Changing a minibinder against an NTF2 family protein, one variant at a time

Target, a nuclear transport factor 2 family protein from Burkholderia gladioli: MDVSDKIQAIVDQAAIVSLSHDYASAVDQFDNARFLSLFSDDAIFVGHNGFRYSGRDKISAIVPGLKELFVSTWHAVHQVNVKISGDHATGETYCTARYISRSESRESEVTTMTIRYRDELVRFAEGWRFRCRRQCQTWMEIGPISVFRK
Starting design, a minibinder of 71 residues: MRRLSSSEAYRILRELERRVRFASSDSSIFRLYFRASMLLARVTFYVRDPRVKRFVERILRELREKYARRQ

Modelled complex:
């Protein structure tokens, strides 16, 4: 492998790791346009319970649904493991997701999910995108939380 | 955190079941599924009534089936 190929592999890995962080940021900002831009047109999202969202039009329901249910979400990205082969890659992302329920007081509820994503990614002219994201090994915990307000 | 009584849980579940029956969009099915999943966790921990738990599990199954028919 020459120097040019090694540089491209580093660039590709950094770009794919960024997709996992961009996913978390876009969801937590309730930015559906940014969220959808991370997926290919024919992408598939599979929830921990086997719910299958085929194509961007189906995936577009996720962020608005979360925004209606919760006042805030927080996706903390941990390990991101990537394997690249040409214009294709597989990935694995560990994440802790927190969902804050709406409340009239400072006392609220948090739902915490421990998630492992298993990903298939493809390089397009505009950059890497998720072709498939599968949400695996979800662990759910519900507890009280105090929220701070201005 | 407040506990749910069995009667309170049944009231919430009857309302949820009604919404499931009339849900007609992917977004509404997703939201109902997430709500029912959170309710299952609460019912399992706080209510301890196996009939209520079975009710929530039936609602989750119905939502999965309703979603599958739209594929």

The site on the target joins a sheet to a helical stretch. The strands offer H48, F51, Y53, Y99, E109, T111, M113, M140 and I142; the helices offer K58, A61, I62, P64, G65, L66, E68 and L69; N49 and F70 lie in loops. Most of this surface is greasy, with charges at K58, E68 and E109. The starting binder covers it mainly with helix 2, while helix 3 lies against F51 and Y53. No one has tested binding in the laboratory: the structures and the effects below are all computed by a structure prediction model. Each variant is built from the current lead, which at first is the starting design.

1. What does methionine do in place of a phenylalanine on helix 2? The change is F34M, and the binder's F34 packs against L66, L69, F70, Y99 and M113 of the target. Prediction: affinity is expected to stay about level, so F34 stays in the current lead. M34 keeps L69 and F70 but loses the other three, and the binder's R31 no longer packs on G65. Methionine is also greasy and is flexible, which may make up for the lost ring.

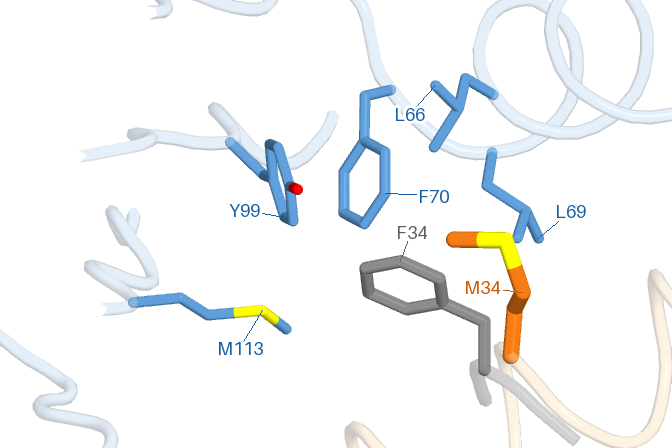
F34M in close-up, with the old side chain gray, the new one orange, and target residues L66, L69, F70, Y99 and M113 blue. The close-ups each come from a single predicted structure, whose polar contacts are dashed; the text follows the consensus of the predictions, so the two can differ.

2. What if three positions change at once, as R31K + R61E + Y67M? On helix 2, R31 packs on G65, E68 and L69 and forms a salt bridge with E68. On helix 3, R61 has no steady contact, while Y67 packs on F51, R52 and Y53 and hydrogen-bonds to the backbone of R52. Prediction: this variant is a better predicted binder, and all three changes enter the current lead. K31 repeats every contact of R31, E61 still touches nothing, and M67 keeps F51 and Y53 but gives up R52. Nearby, the binder's R64 gains packing on N49 and a hydrogen bond to its backbone, and Y33 exchanges packing on N49 for a hydrogen bond to H48. Methionine may suit the greasy F51 and Y53, but the three changes cannot be told apart here.

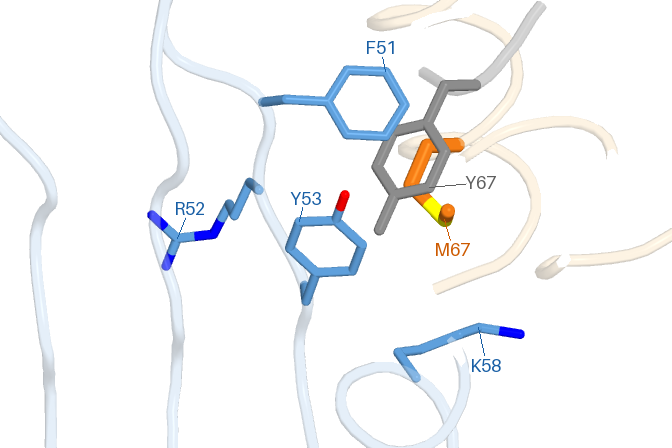
Y67M in close-up, with target residues F51, R52, Y53 and K58.

3. Can the loop at the start of the binder do more? R2 has no steady contact with the target, and the change is R2L. Prediction: the variant and the current lead come out about even, so R2 stays. L2 does pack on I142, greasy side chain against greasy side chain, but the binder's Y33 loses its hydrogen bond to H48. The gain and the loss may roughly cancel.

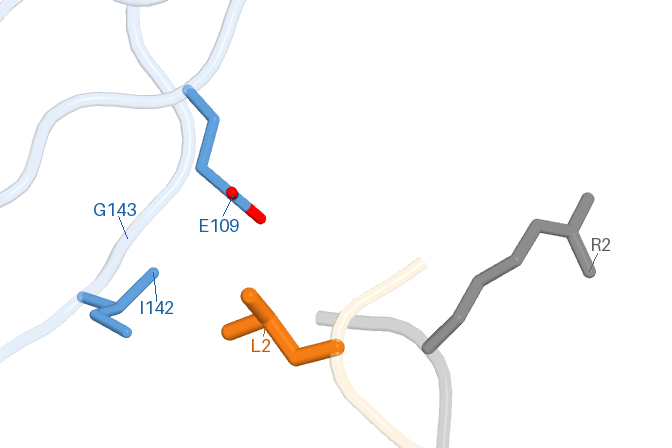
R2L in close-up, with target residues E109, I142 and G143.

4. How does a branched side chain fare at position 34? In the current lead, F34 packs on H48, L66, L69, F70 and Y99, and the change is F34I. Prediction: predicted binding is weaker, and F34 is kept. I34 holds on to only L69 and F70. The hydrogen bonds of Y33 and S37 to H48 disappear, as does that of Q71 to the backbone of S54. Lost contact alone is not a full account, since M34 kept the same two neighbors and held level in the starting design; isoleucine's stiffer, branched shape may add to the cost.

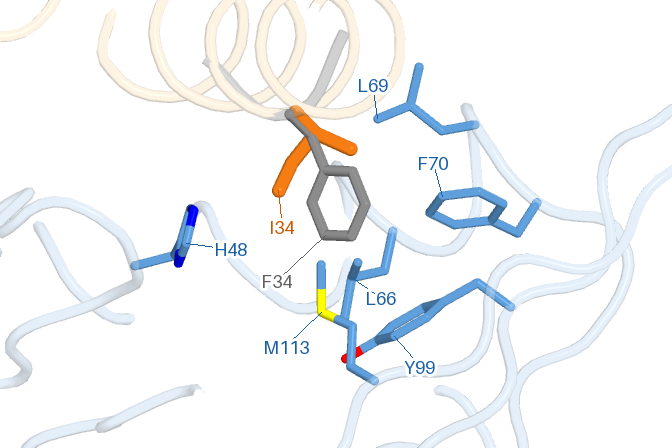
F34I in close-up, with target residues H48, L66, L69, F70, Y99 and M113.

5. Would an aromatic residue serve better beside F51? The binder's L63, on helix 3, packs on that phenylalanine, and the change is L63Y. Prediction: predicted affinity falls sharply, and L63 remains. The model gives no placement of this variant firm enough to read, so there are no new contacts to compare. Tyrosine is larger than leucine and carries a polar hydroxyl, and either may be unwelcome here.

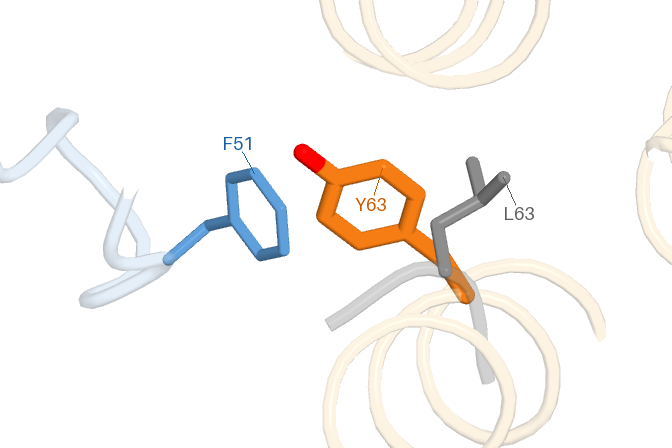
L63Y in close-up, with target residue F51.

6. What follows from F30Y + M67L + R70E? F30, on helix 2, packs on Y53, I62, G65 and L66. On helix 3, M67 packs on F51 and Y53, and R70 hydrogen-bonds to K58 through its own backbone while its positive side chain lies near that lysine's like charge. Prediction: the variant is a far poorer predicted binder, and none of the changes is kept. Its pose is too uncertain to show what the new residues touch. A hydroxyl brought near I62 and L66 is one possible cost, but the combination hides which change does the harm.

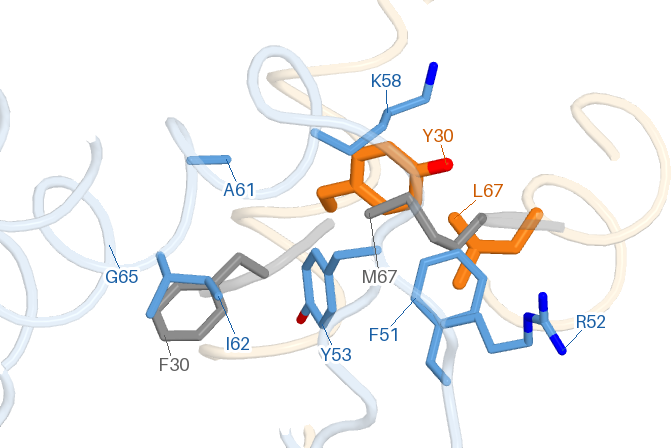
F30Y and M67L in close-up, with target residues F51, R52, Y53, K58, A61, I62 and G65.

7. Does a small polar residue belong near A61? The binder's S27, on helix 2, only grazes A61 and E68, and the change is S27V. Prediction: predicted binding is much stronger, and V27 joins the current lead. The valine packs on A61 and P64. The binder's M38 also gains contact with M140, while R64 loses its packing on N49. As the only change made, S27V accounts for the gain, probably because a greasy side chain suits these nonpolar neighbors better than serine does.

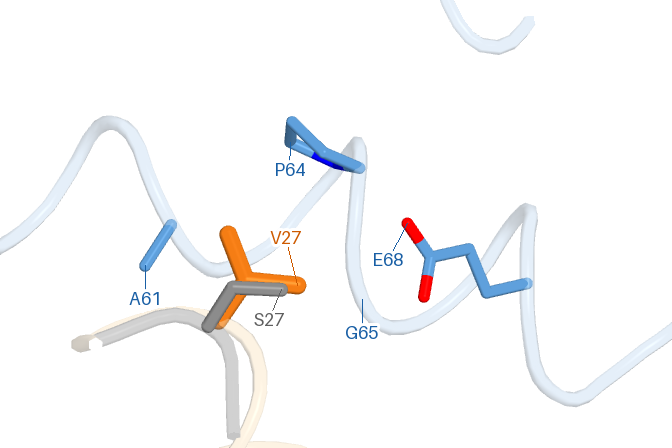
S27V in close-up, with target residues A61, P64, G65 and E68.

8. How does helix 2 take D26F + F34Y + A41S? D26 packs on K58 and forms a salt bridge with it. F34 packs on L66, L69, F70, Y99 and M113, and A41 packs on M140. Prediction: predicted affinity drops a long way, and the current lead stands. No trustworthy arrangement emerges for the variant, so its contacts stay unknown. Phenylalanine cannot pair with the charge on K58, which may be part of the loss, though the other two changes could matter as much.

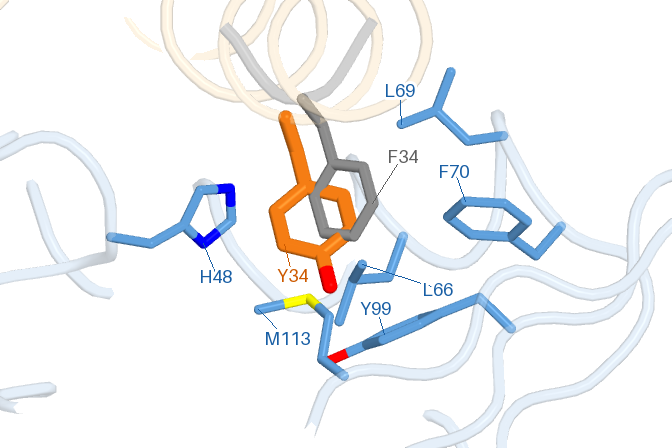
F34Y in close-up, the variant laid onto the earlier design's pose, with target residues H48, L66, L69, F70, Y99 and M113.

9. And D26S + F30M + R64M? D26 holds its salt bridge with K58, F30 packs on Y53, I62, G65 and L66, and R64, on helix 3, packs on F51 and hydrogen-bonds to the backbone of N49. Prediction: this is a much poorer predicted binder, and all three old residues stay. Again the computed pose is too unsure to describe. Serine has no charge to offer K58 and methionine cannot replace arginine's hydrogen bond, so several losses are plausible and none is isolated.

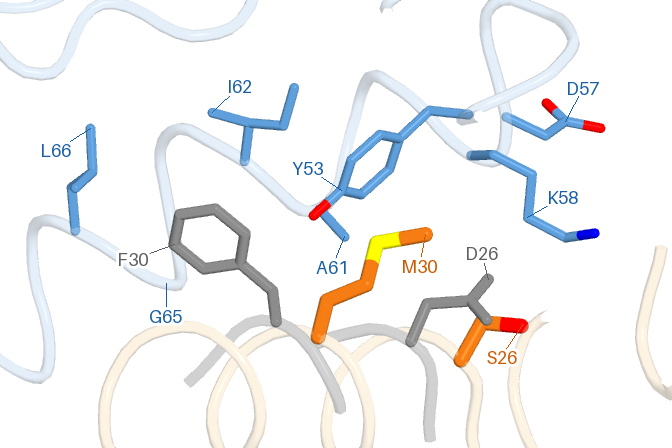
F30M and D26S in close-up, with target residues Y53, D57, K58, A61, I62, G65 and L66.

10. What if a hydrogen bonder is removed and a positive charge added, as S37A + M67R? S37, on helix 2, hydrogen-bonds to H48 and N49, and M67 packs on Y53. Prediction: predicted binding is far weaker, so neither change is adopted. A37 makes only marginal contact with H48, N49 and M140. R67 packs on F51 and Y53 but comes close to K58, which is also positive. The binder's I29 gains F51, and Q71 loses its hydrogen bond to the backbone of S54. Repulsion from K58 is a likely cost, though the share due to S37A is unknown.

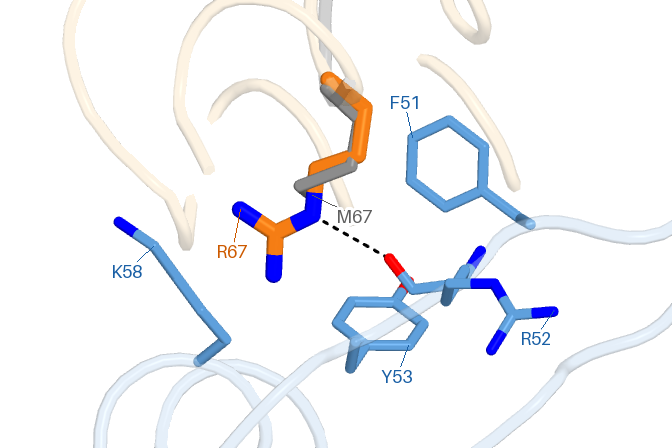
M67R in close-up, with target residues F51, R52, Y53 and K58.

11. Does a charge matter on helix 1, away from the target? S7 has no steady contact there, and the change is S7E. Prediction: predicted affinity is essentially unchanged, and S7 stays. E7 touches nothing on the target either, which probably explains the small effect.

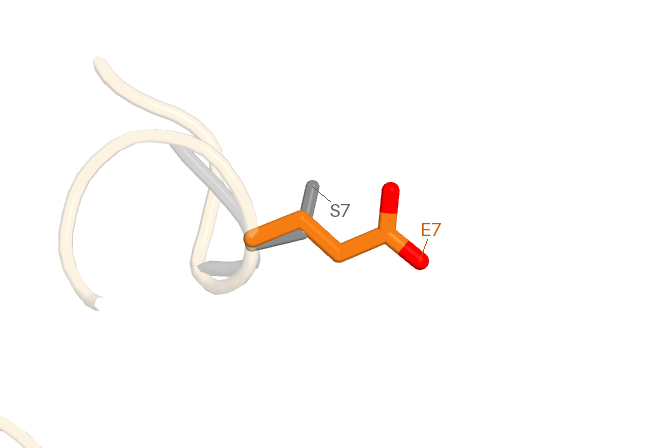
S7E in close-up, with no target residue near enough to be drawn.

12. What does R42Y + L63M + Q71M do? R42, on helix 2, only brushes E109 and I142. L63 packs on F51. Q71, in the end loop, hydrogen-bonds to S54 and to the backbones of R52 and S54. Prediction: the variant is a poorer predicted binder, and the current lead is unchanged. Y42 packs on I142 and M63 stays on F51, but M71 barely reaches S54, and the binder's M38 loses F70. Methionine cannot make glutamine's side-chain hydrogen bonds, a plausible cost that this trio cannot confirm.

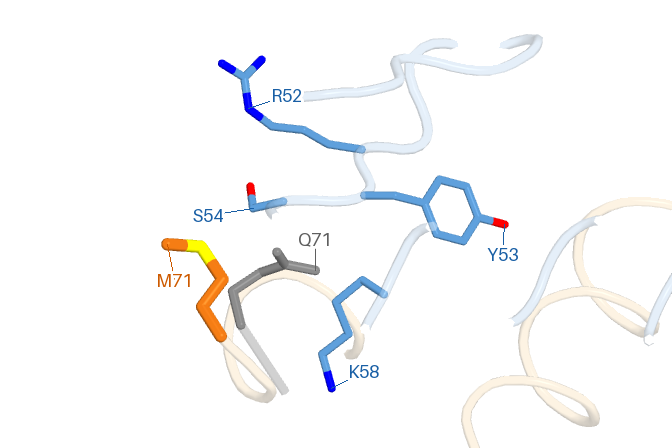
Q71M in close-up, with target residues R52, Y53, S54 and K58.

13. What if leucine at position 2 is paired with a valine on helix 2, as R2L + Y33V? R2 has no steady contact. Y33 packs on H48 and F51 and hydrogen-bonds to H48, both to its side chain and to its backbone. Prediction: predicted affinity rises, and both changes enter the current lead. L2 packs on I142 and G143, while V33 keeps only F51. M1 loses I142, and Q71 loses its hydrogen bonds to S54. With so many contacts gone, the list does not explain the gain. R2L held level by itself in an earlier lead, so Y33V may contribute more, but it is not tested alone.

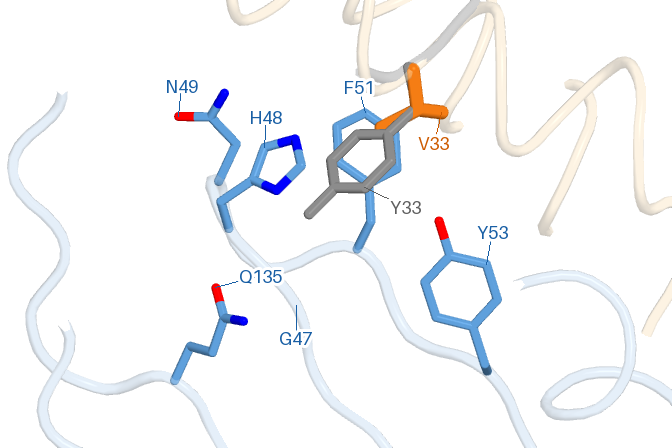
Y33V in close-up, with target residues G47, H48, N49, F51, Y53 and Q135.

14. Would the starting design's tyrosine now do better at position 67? M67 packs on F51 and Y53, and the change is M67Y. Prediction: predicted binding is far weaker, and methionine stays. Y67 packs on R52, Y53 and K58 but no longer on F51. The binder's R42 gains I142, L2 loses G143, and S37 loses its hydrogen bond to H48. Tyrosine's bulk and polar hydroxyl may fit this crowded, greasy spot less well than methionine.

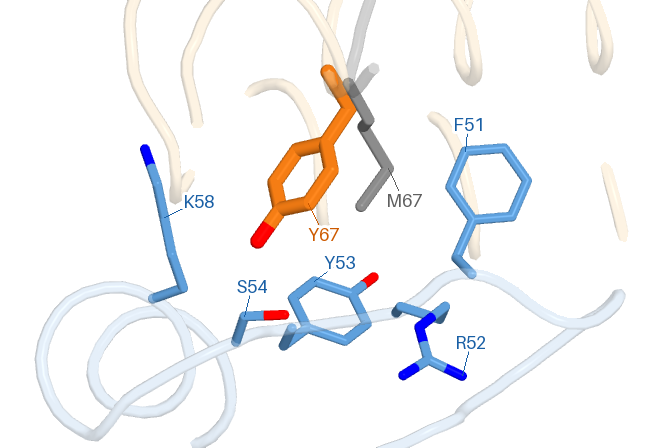
M67Y in close-up, with target residues F51, R52, Y53, S54 and K58.

15. Can helix 2 use the negative charge of E109 through M38R, made together with R64Q? M38 packs on F70, T111 and M140; R64 packs on F51 and hydrogen-bonds to the backbone of N49. Prediction: the pair makes a poorer predicted binder and is set aside. R38 does form a salt bridge with E109 and packs on T111, M140 and I142, but F70 is lost. Q64 packs on F51 and R52 and hydrogen-bonds to the backbone of R52 instead. The binder's R42 gives up its own salt bridge with E109, and S37 its hydrogen bond to H48. The new salt bridge may therefore replace an old one and add little.

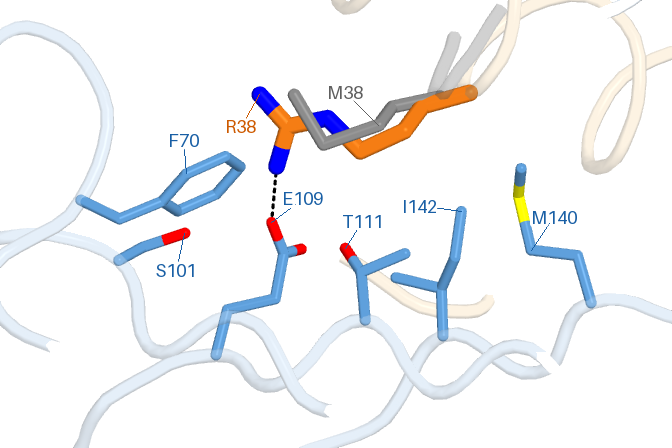
M38R in close-up, with target residues F70, S101, E109, T111, M140 and I142.

16. How does the same arginine behave beside a smaller residue at position 30, as F30L + M38R? F30 packs on Y53, I62, G65 and L66, and M38 on F70, T111 and M140. Prediction: predicted binding is weaker, and both old residues stay. L30 loses only L66. R38 forms a salt bridge with E109, hydrogen-bonds to S101 and T111, and packs on T111 and I142, but leaves F70 and M140. The binder's Q71 gains a hydrogen bond to S54. Polar contacts may not repay the lost greasy packing, though F30L could share the blame.

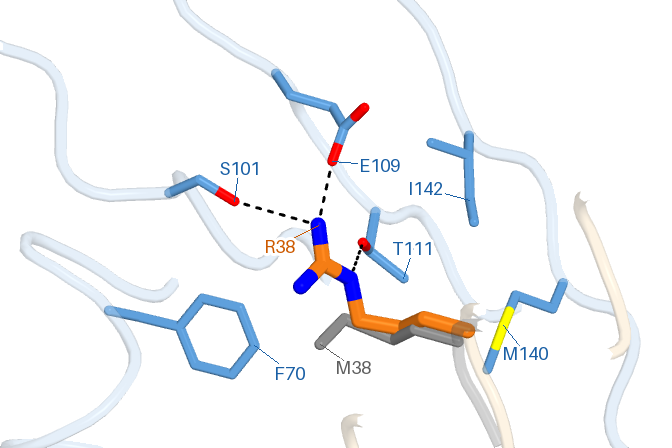
M38R in close-up, with target residues F70, S101, E109, T111, M140 and I142.

17. Is the salt bridge to E68 needed? K31 makes it while packing on G65, E68 and L69, and R64 packs on F51 and hydrogen-bonds to the backbone of N49. The changes are K31V + R64Q. Prediction: there is little to choose between this variant and the current lead, which is retained. V31 packs on the same three residues without the salt bridge, Q64 repeats both contacts of R64, and Q71 gains a hydrogen bond to S54. The packing at position 31 may matter more than the charge.

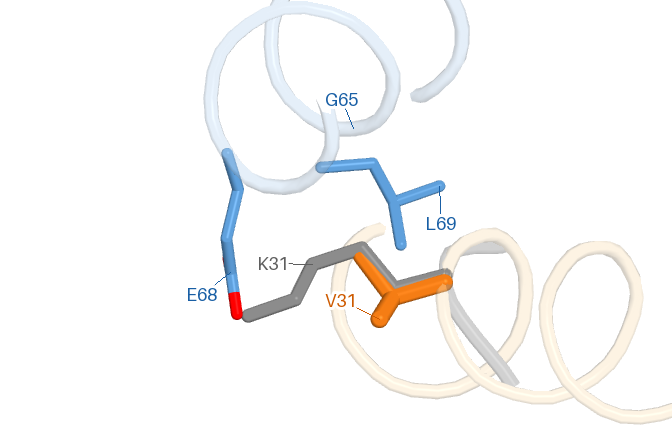
K31V in close-up, with target residues G65, E68 and L69.

18. Can a larger polar residue stand in for S37? That serine packs on H48 and hydrogen-bonds to H48 and N49, and the change is S37N. Prediction: predicted affinity holds steady, and S37 stays. N37 still packs on H48 and hydrogen-bonds to N49, but not to H48. L2 loses G143, and F34 loses H48. Asparagine is polar too, which may be why so little changes.

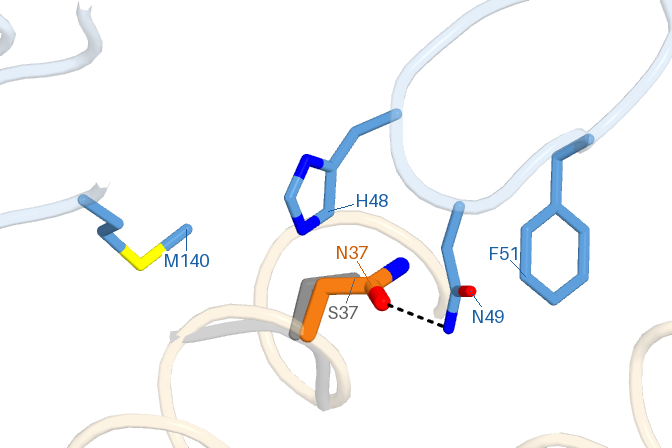
S37N in close-up, with target residues H48, N49, F51 and M140.

The best design overall is the lead set by variant 13, a far better predicted binder than the starting design. It carries R2L, S27V, R31K, Y33V, R61E and Y67M.
Final design: MLRLSSSEAYRILRELERRVRFASSDVSIFKLVFRASMLLARVTFYVRDPRVKRFVERILEELREKMARRQ

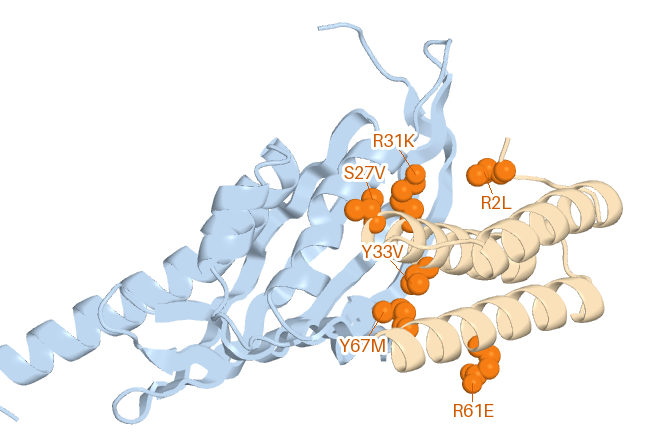
The whole final complex, with the target pale blue, the binder pale orange, and the side chains that differ from the start as orange spheres.

What this target wants from a binder

The predictions favor a greasy helix 2 along the target's nonpolar surface. The clearest single lesson is position 27, where valine against A61 and P64 far outdoes serine. At position 34, phenylalanine is the safe choice: methionine held level in the starting design, and isoleucine was worse. F30 and M38 look worth keeping, since every variant that changed either one lost ground, but always alongside other changes. Arginine at position 38 did poorly twice, even with a salt bridge to E109.

On helix 3, the predictions favor leucine at position 63 and methionine at 67, facing F51 and Y53. Tyrosine alone was far worse at either place in the leads where it was tried. Arginine at 67 also brings a positive charge near K58, though it was tested only with S37A.

Polar contacts seem to matter selectively. D26 pairs with K58, and both variants that removed it fell far, but other changes came with them. A polar residue at 37 looks sensible, and either serine or asparagine serves. The salt bridge from position 31 to E68 seems dispensable if the packing remains, and glutamine appears tolerable at 64. At 33, valine came with a gain despite lost hydrogen bonds, so counting such bonds is a weak guide here.